Mutating a nanobody against a DUF952 domain-containing protein

Target, a DUF952 domain-containing protein: MSASEIYKIINKDEWAAAEAAGVFKGASIDLTDGYIHFSTPAQAPETAALHFTGQEGLLLVSVSTDALGDALKWEASRGGDLFPHLYAPLEMSHVTRVDDLPVGTDGKHLFPAHVAAVGESS

Starting nanobody, numbered sequentially along the chain: QVQLVESGGGLVQAGGSLRLSCAASRSISGIGSMGWYRQAPGKQRELVADIYANGNTYYADSVKGRFTIARDNAKNTAYLQMNSLKPEDTAVYYCNAVNSGSYAIQLWGQGTQVTVSS

A model of the two together, with the target as the first chain:
């Protein structure tokens, strides 16, 4: 079985508030759309480039797709690719790790090696 | 200063019903979600129900089929209809709202006691 991991890019203060609340209900775009947007390992750098360029204070939150059940849907978005969308709040118990996502000198974010691992080493 | 105004708690017999209300005290731009958490003595706070501005809803498994959340966006108010109440639903219920601005700001009510007697 290959377990896929998916990622959320989020501001440190927003994540801290979610931890204090006990669940993550979504960032601003997620609240607007009514589901939590995630990225696959292959998608996460482009997501950072499109929506987060130059922003400091970000975290990369890792989640195993096996933990999410039927609430996780794979839906077509920009370019016709399927993106993981979670139609439920994210429970803290489903988070596998949280990493800093620092900005480099060119404004692009520096992803941890496990994301750049071609990714499905479960 | 925006506050959440909660109402509707109290004491009820098992099998009974209560309706909780939660309103923002002033109109504010973009409340992205409203919902309820509950905390029983000695337990962790848990999300009970949530409703997004677009109408999407979420329920904890322990309340599915018994609780219904609804939202009046014009009044920035959410309602939690609690039917078929059980003693294990006894808790302090906290309204929560999250603004959908560029930085999400969480608002919390002061809590209302719900007690379900057997």
């Amino acid at each position: 079985m290959s377990a896929s991991e998916i990622y959320k890019i989020i501001n440190k203060d927003e994540w801290a508030a979610a931890e204090a609340a006990g669940v993550f209900k979504g960032a601003s775009i997620d609240l607007t759309d009514g589901y939590i947007h995630f990225s696959t390992p292959a998608q996460a750098p482009e997501t950072a480039a499109l929506h987060f360029t130059g922003q400091e204070g970000l975290l990369l939150v890792s989640v195993s797709t096996d933990a999410l059940g039927d609430a996780l849907k794979w839906e077509a978005s920009r370019g016709g690719d399927l993106f993981p969308h979670l139609y439920a709040p994210l429970e803290m118990s489903h988070v596998t790790r949280v990493d800093d996502l620092p900005v480099g000198t060119d404004g692009k974010h520096l992803f941890p090696a496990h994301v750049a691992a071609v990714g499905e080493s479960s | 200063q925006v506050q959440l105004v909660e109402s509707g708690g109290g004491l009820v017999q098992a099998g009974g019903s209560l309706r909780l209300s939660c309103a923002a005290s002033r109109s504010i731009s973009g409340i992205g979600s409203m919902g309820w958490y509950r905390q029983a003595p000695g337990k962790q706070r848990e999300l009970v129900a949530d409703i997004y501005a677009n109408g999407n809803t979420y329920y904890a498994d322990s309340v599915k089929g018994r609780f219904t959340i609804a939202r009046d966006n014009a009044k920035n108010t959410a309602y939690l209809q609690m039917n078929s109440l059980k003693p294990e639903d006894t808790a302090v219920y906290y309204c929560n709202a999250v603004n959908s601005g560029s930085y999400a700001i969480q608002l919390w009510g002061q809590g209302t006691q719900v007690t379900v007697s057997s």

All structures and outcomes here are computer predictions, not measurements, and real binding may differ.

Design 1. Y58W enlarges the binder's CDR2 residue Tyr58, which rests against the target's loop residues Ala88 and Pro89. The predicted verdict is a greatly improved binder. Tryptophan keeps the same partners, and its broader ring probably covers their nonpolar surface more fully. This becomes the best design so far.

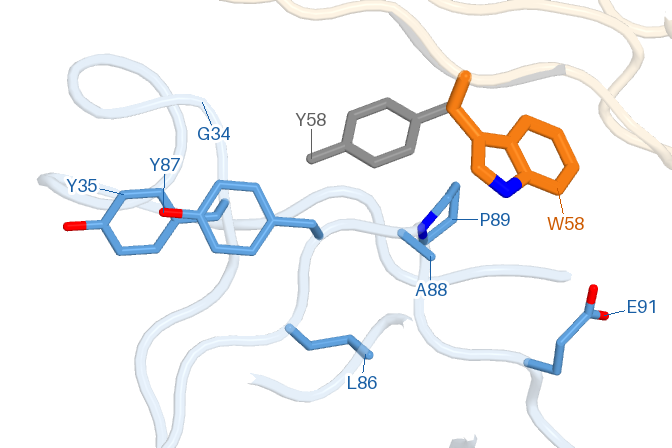
Y58W near target Ala88 and Pro89, with the old side chain gray, the new one orange and target residues blue. Here and below, any dashes link polar atoms that lie close in one sampled model; the discussion ignores those that don't recur across predictions.

Design 2. G32D changes CDR1 Gly32, which grazes target Leu31, and N96Y changes CDR3 Asn96, which hydrogen-bonds to target Lys25. The variant shows sharply reduced predicted binding and is dropped. No reliable pose emerges. Aspartate may sit poorly beside leucine, or tyrosine may crowd the lysine.

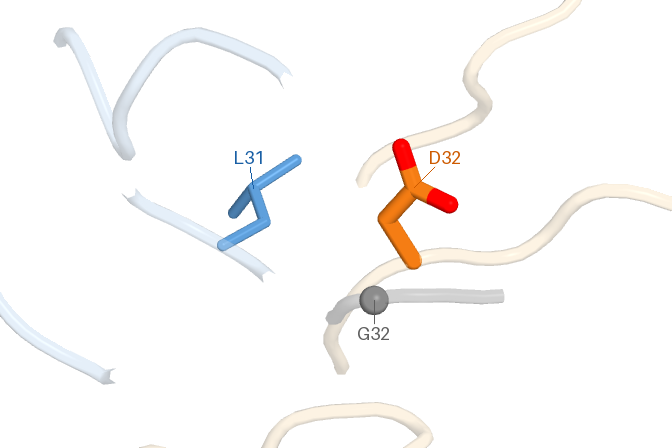
G32D beside target Leu31.

Design 3. A53S adds a hydroxyl to CDR2 Ala53, which has no consistent target contact. In predicted binding, this is neither a gain nor a loss. Serine only brushes target Leu31, whose side chain cannot hydrogen-bond with it. Ala53 stays.

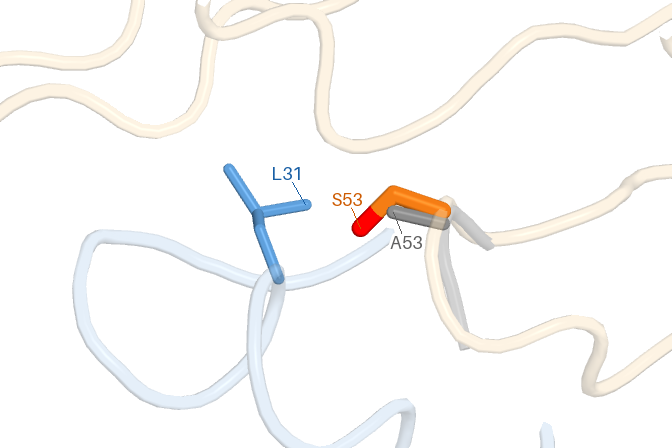
A53S beside target Leu31.

Design 4. D50N removes the charge from CDR2 Asp50, which lies against target Lys25 in a salt bridge. The variant is predicted to behave like the best design so far and is not adopted. Asparagine still lies against the lysine and hydrogen-bonds to it, while the binder's Gly101 backbone gains a hydrogen bond to target Ser28. A neutral partner apparently suffices at position 50.

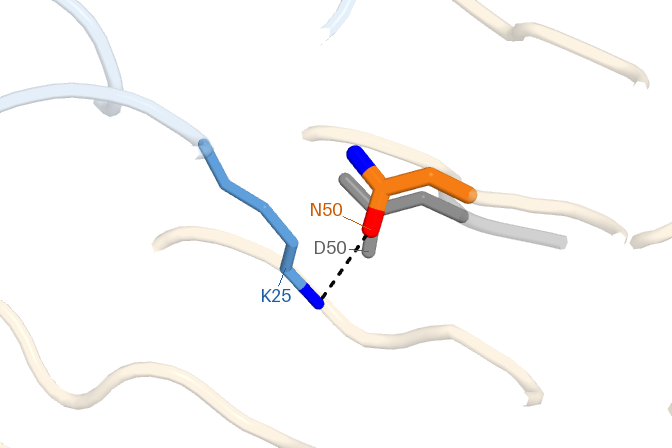
D50N beside target Lys25.

Design 5. S33A removes the hydroxyl from CDR1 Ser33, which hydrogen-bonds to target Lys25. Under this mutation, the modelled interface becomes neither stronger nor weaker. Alanine just grazes target Lys25 and Leu31, so the bond seems dispensable, perhaps because the lysine has other partners. Ser33 stays.

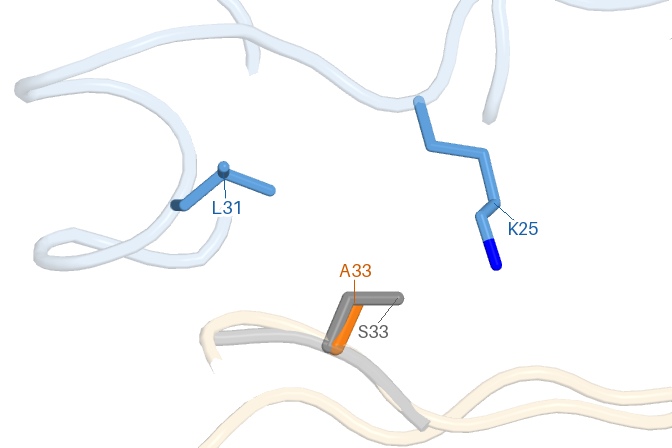
S33A near target Lys25 and Leu31.

Design 6. D50E lengthens the binder's salt-bridge partner for target Lys25, and Y103V shrinks CDR3 Tyr103, which leans on target Glu14. The computed call is far worse, and both are discarded. The model cannot place this binder with confidence. Glutamate may be too long for the space around the lysine, though losing the aromatic ring could also be responsible.

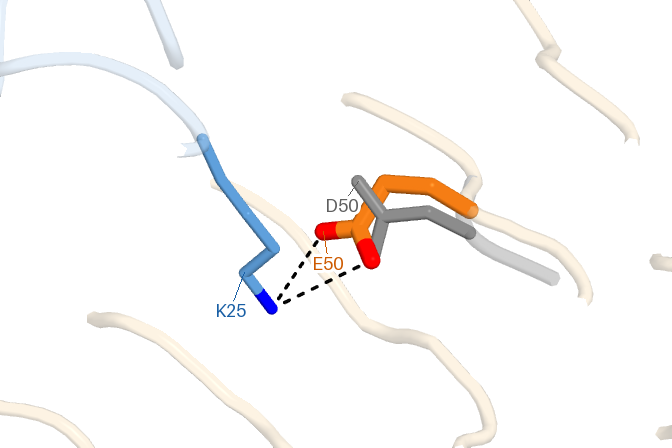
D50E beside target Lys25.

Design 7. G101Q adds a side chain to CDR3 Gly101, which lightly touches target Ser28. The predicted verdict is an impaired binder, so glycine stays. Gln101 grazes target Glu14 instead, and binder Tyr103 gains a backbone hydrogen bond with Glu14 and packing against Ala17 and Ala18. However, binder Tyr37 leaves target Ala21, and binder Ala104 loses its backbone hydrogen bond to Glu14. The loop seems to settle less favorably without glycine's flexibility.

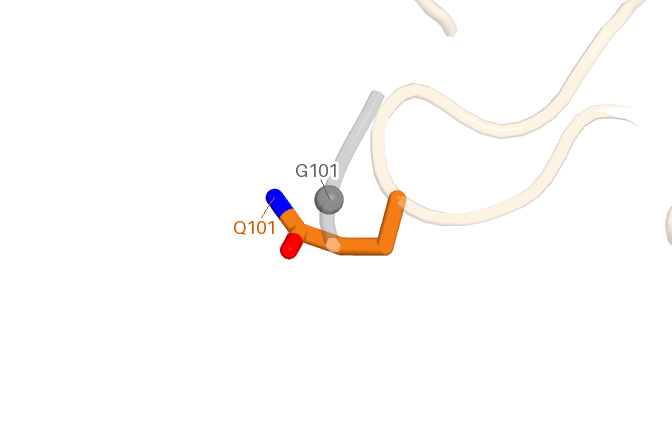
G101Q, with no target residue close enough to be drawn.

Design 8. S33G removes the binder side chain that hydrogen-bonds to target Lys25, and W58L replaces the ring covering target Ala88 and Pro89. The variant shows much weaker predicted binding and is set aside. It has no dependable pose. Since alanine is tolerated at 33, the smaller leucine is a likely culprit, although glycine could also loosen CDR1.

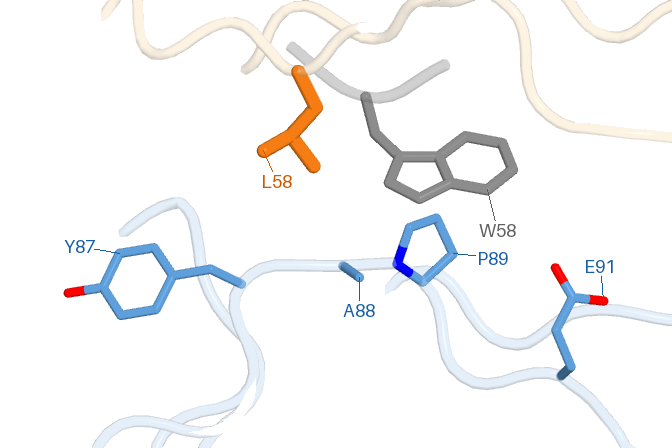
W58L near target Tyr87, Ala88 and Pro89.

Design 9. G32Y puts an aromatic ring at binder Gly32, on the edge of target Leu31. In predicted binding, this is a long step backward, and glycine is retained. No convincing pose is found, so the cause is uncertain. There may be too little room for a ring, or CDR1 may need a backbone shape that favors glycine.

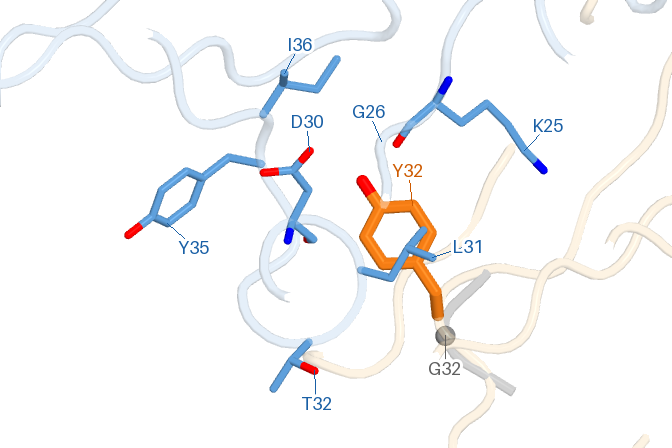
G32Y laid onto the earlier design's pose, near target Asp30, Leu31 and Thr32.

Design 10. N96S shortens a binder residue that hydrogen-bonds to target Lys25, and Q106G trims CDR3 Gln106, which skims the target helix at Ala17, Ala18 and Ala21. The variant behaves as a badly compromised binder in the model and is rejected. Ser96 hardly reaches the lysine, and Gly106 has no steady contact. Binder Tyr37, Leu47 and Ala104 also lose their holds on target Ala21, Val23 and Glu14, respectively, suggesting that the shortened side chains loosen the wider interface.

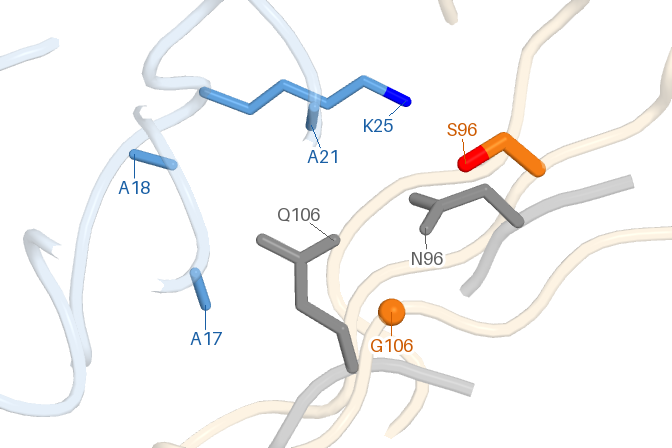
Q106G and N96S near target Ala17, Ala18, Ala21 and Lys25.

Design 11. S33A and D50N together alter the binder's Ser33 hydrogen bond and Asp50 salt bridge to target Lys25. Under this pair, the interface is expected to become stronger, making it the best design so far. Ala33 grazes the lysine, Asn50 hydrogen-bonds to it, and binder Tyr37 and Tyr52 now press against it. Neither mutation helps alone. Together they may let the lysine's hydrocarbon stem settle against the rings.

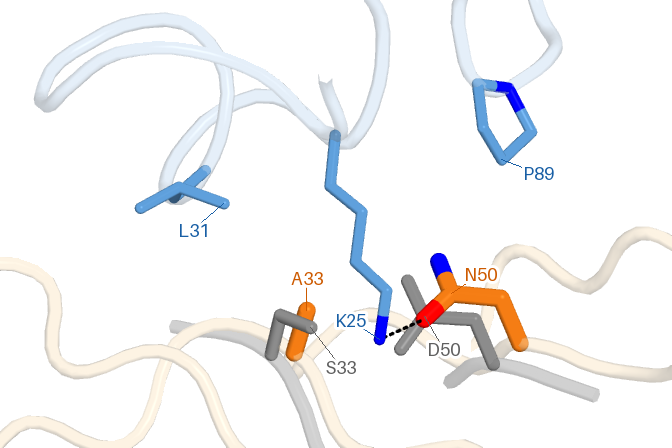
D50N and S33A near target Lys25, Leu31 and Pro89.

Design 12. Y52S shrinks CDR2 Tyr52, which hydrogen-bonds to the target's Lys25 backbone and nestles against Lys25, Leu31 and Gly34. Y103F removes the hydroxyl from binder Tyr103, now resting on target Asn11. The predicted call is far worse, and both tyrosines stay. No trustworthy pose remains. Losing the well-connected ring at 52 is the likelier cause, though the pair does not isolate it.

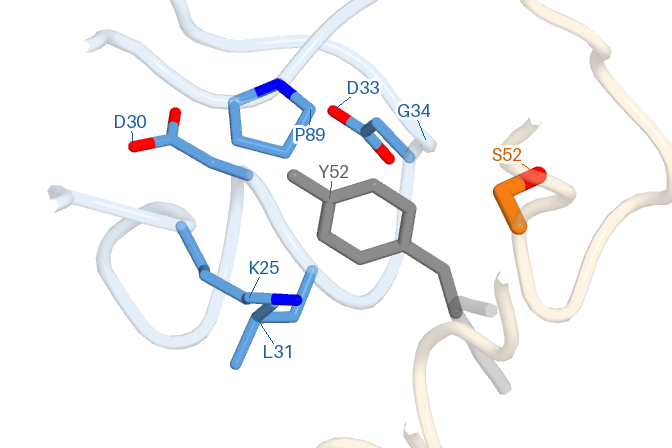
Y52S near target Lys25, Leu31 and Gly34.

Design 13. G32D and S100K add charges at binder Gly32, which grazes target Leu31, and CDR3 Ser100, which rests on it. The computed verdict is a severely impaired binder, and neither is kept. Asp32 lies against Leu31, while Lys100 contacts target Ser28 and hydrogen-bonds to Thr32. Binder Asn50 and Val98 gain packing on target Pro89 and Lys25, respectively, but binder Tyr37, Leu47 and Tyr52 all lose theirs on Lys25. The new contacts apparently cannot make up for disturbing the lysine's surroundings.

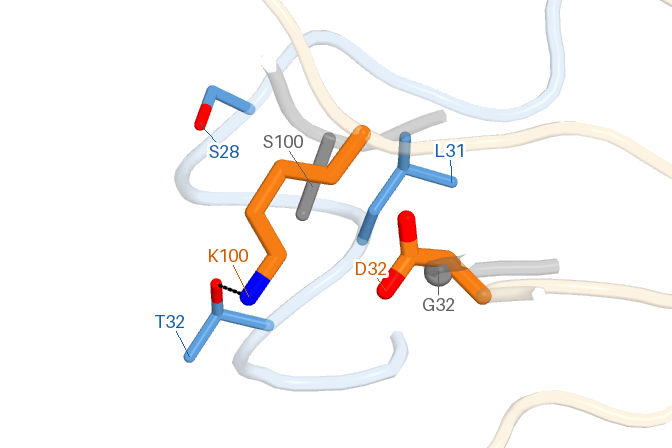
S100K and G32D near target Ser28, Leu31 and Thr32.

Design 14. I28V and S29T change CDR1 residues with no steady target contact. N96D charges a hydrogen-bond partner of target Lys25, and A104E changes a CDR3 residue that brushes target Glu14 and Ala17. The variant shows improved predicted binding and becomes the best design so far, carrying all four forward. Asp96 forms a salt bridge with Lys25, while Val28, Thr29 and Glu104 make no lasting contact. Binder Arg45 gains a hydrogen bond to the target's Ala21 backbone, and binder Ile105 settles on Asp13 and Glu14, though binder Ser100 eases off Leu31. The salt bridge is a plausible contributor, but no mutation here is tested alone.

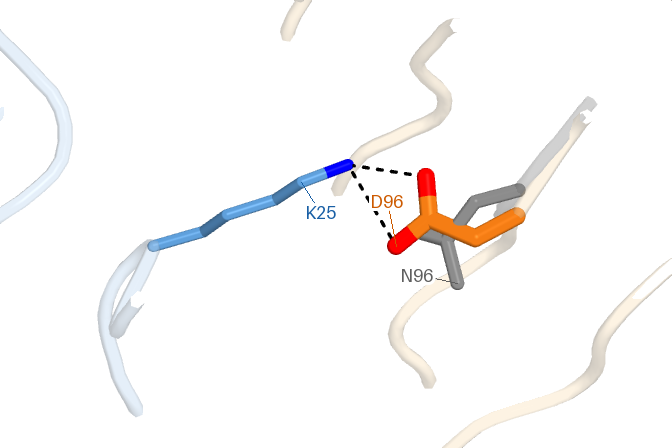
N96D beside target Lys25.

Design 15. A33G and G35R change CDR1 residues that lightly touch target Lys25. I105Q and Q106D change CDR3 residues along the target helix, where Ile105 rests on Asp13 and Glu14 and Gln106 skims the alanines. In predicted binding, the set is a large step backward and is discarded. The model finds no credible pose. A bulky, positive arginine beside the lysine is one suspect among the four.

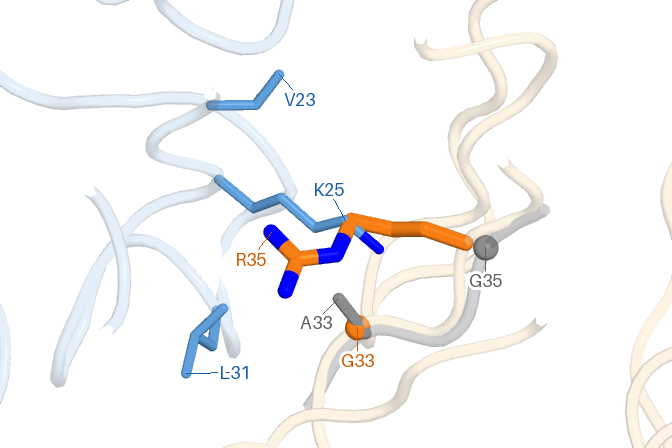
G35R and A33G laid onto the earlier design's pose, near target Val23, Lys25 and Leu31.

Design 16. Y52E puts an acid in place of the binder ring that contacts target Lys25, Leu31 and Gly34. The variant is predicted to behave as a heavily compromised binder, so Tyr52 stays. No pose can be assigned with confidence. Despite the nearby lysine, this site probably needs the ring's broad surface and its hydrogen bond to the backbone more than a negative charge.

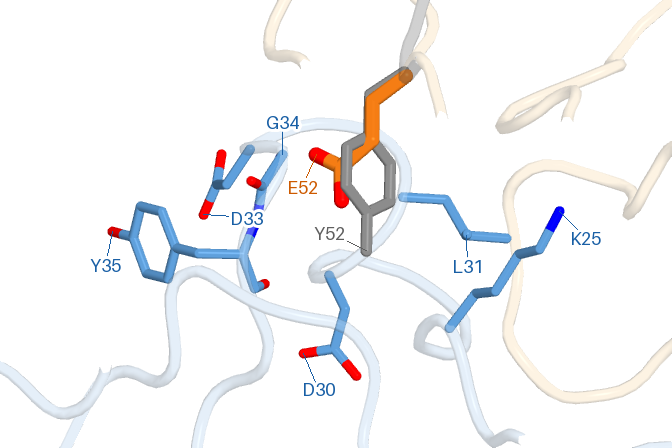
Y52E laid onto the earlier design's pose, near target Lys25, Leu31 and Gly34.

Design 17. Y52E replaces the same ring, joined by A53H and S100F at binder residues grazing target Leu31, and Q106L beside the target's helical alanines. Under these mutations, the modelled interface becomes far weaker, and none is kept. Again there is no reliable pose. Y52E alone does similar damage, so little can be learned about the other three.

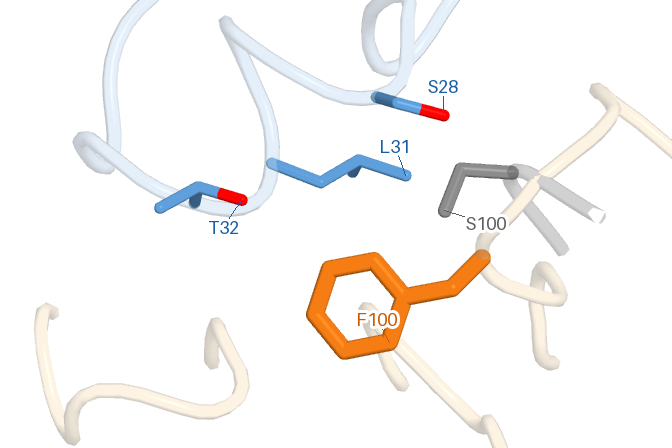
S100F near target Ser28, Leu31 and Thr32.

The best overall is design 14, which carries I28V, S29T, S33A, D50N, Y58W, N96D and A104E. Its interface is modelled with confidence, and it is predicted to bind far better than the starting nanobody.

Final sequence: QVQLVESGGGLVQAGGSLRLSCAASRSVTGIGAMGWYRQAPGKQRELVANIYANGNTWYADSVKGRFTIARDNAKNTAYLQMNSLKPEDTAVYYCDAVNSGSYEIQLWGQGTQVTVSS

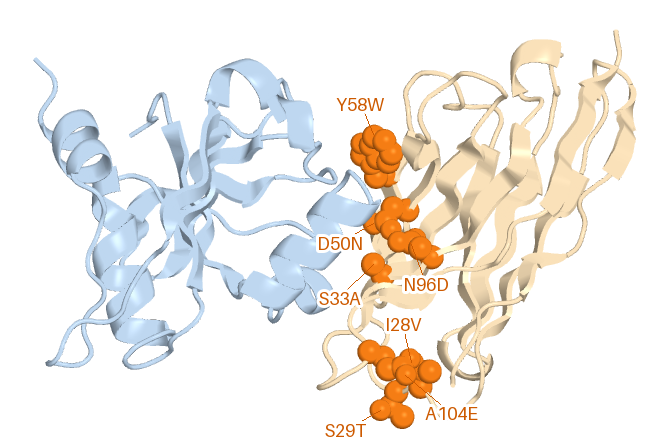
The final complex, with the target pale blue, the binder pale orange and side chains that differ from the start as orange spheres.

The predictions favor a binder that surrounds target Lys25, with Tyr37, Leu47 and Tyr52 along its side chain, a neutral hydrogen-bond partner at 50 paired with alanine at 33, and probably aspartate at 96. They favor a large aromatic residue at binder position 58, tryptophan over tyrosine, to cover target Ala88 and Pro89. Binder Tyr52 and Val98 supply nonpolar surface for target Leu31. Around this core, binder Arg45, Asn54 and Asn56 hydrogen-bond to the target backbone, while Ile105 and Trp108 rest on the helix running from Asp13 to Ala21.

The predictions disfavor replacing the binder's Tyr52 or putting the larger side chains tested at Gly32 and Gly101. Less certainly, since these come with other mutations, they argue against shrinking Trp58 and against longer or bulkier residues at 35, 50 and 96, close to the target's lysine.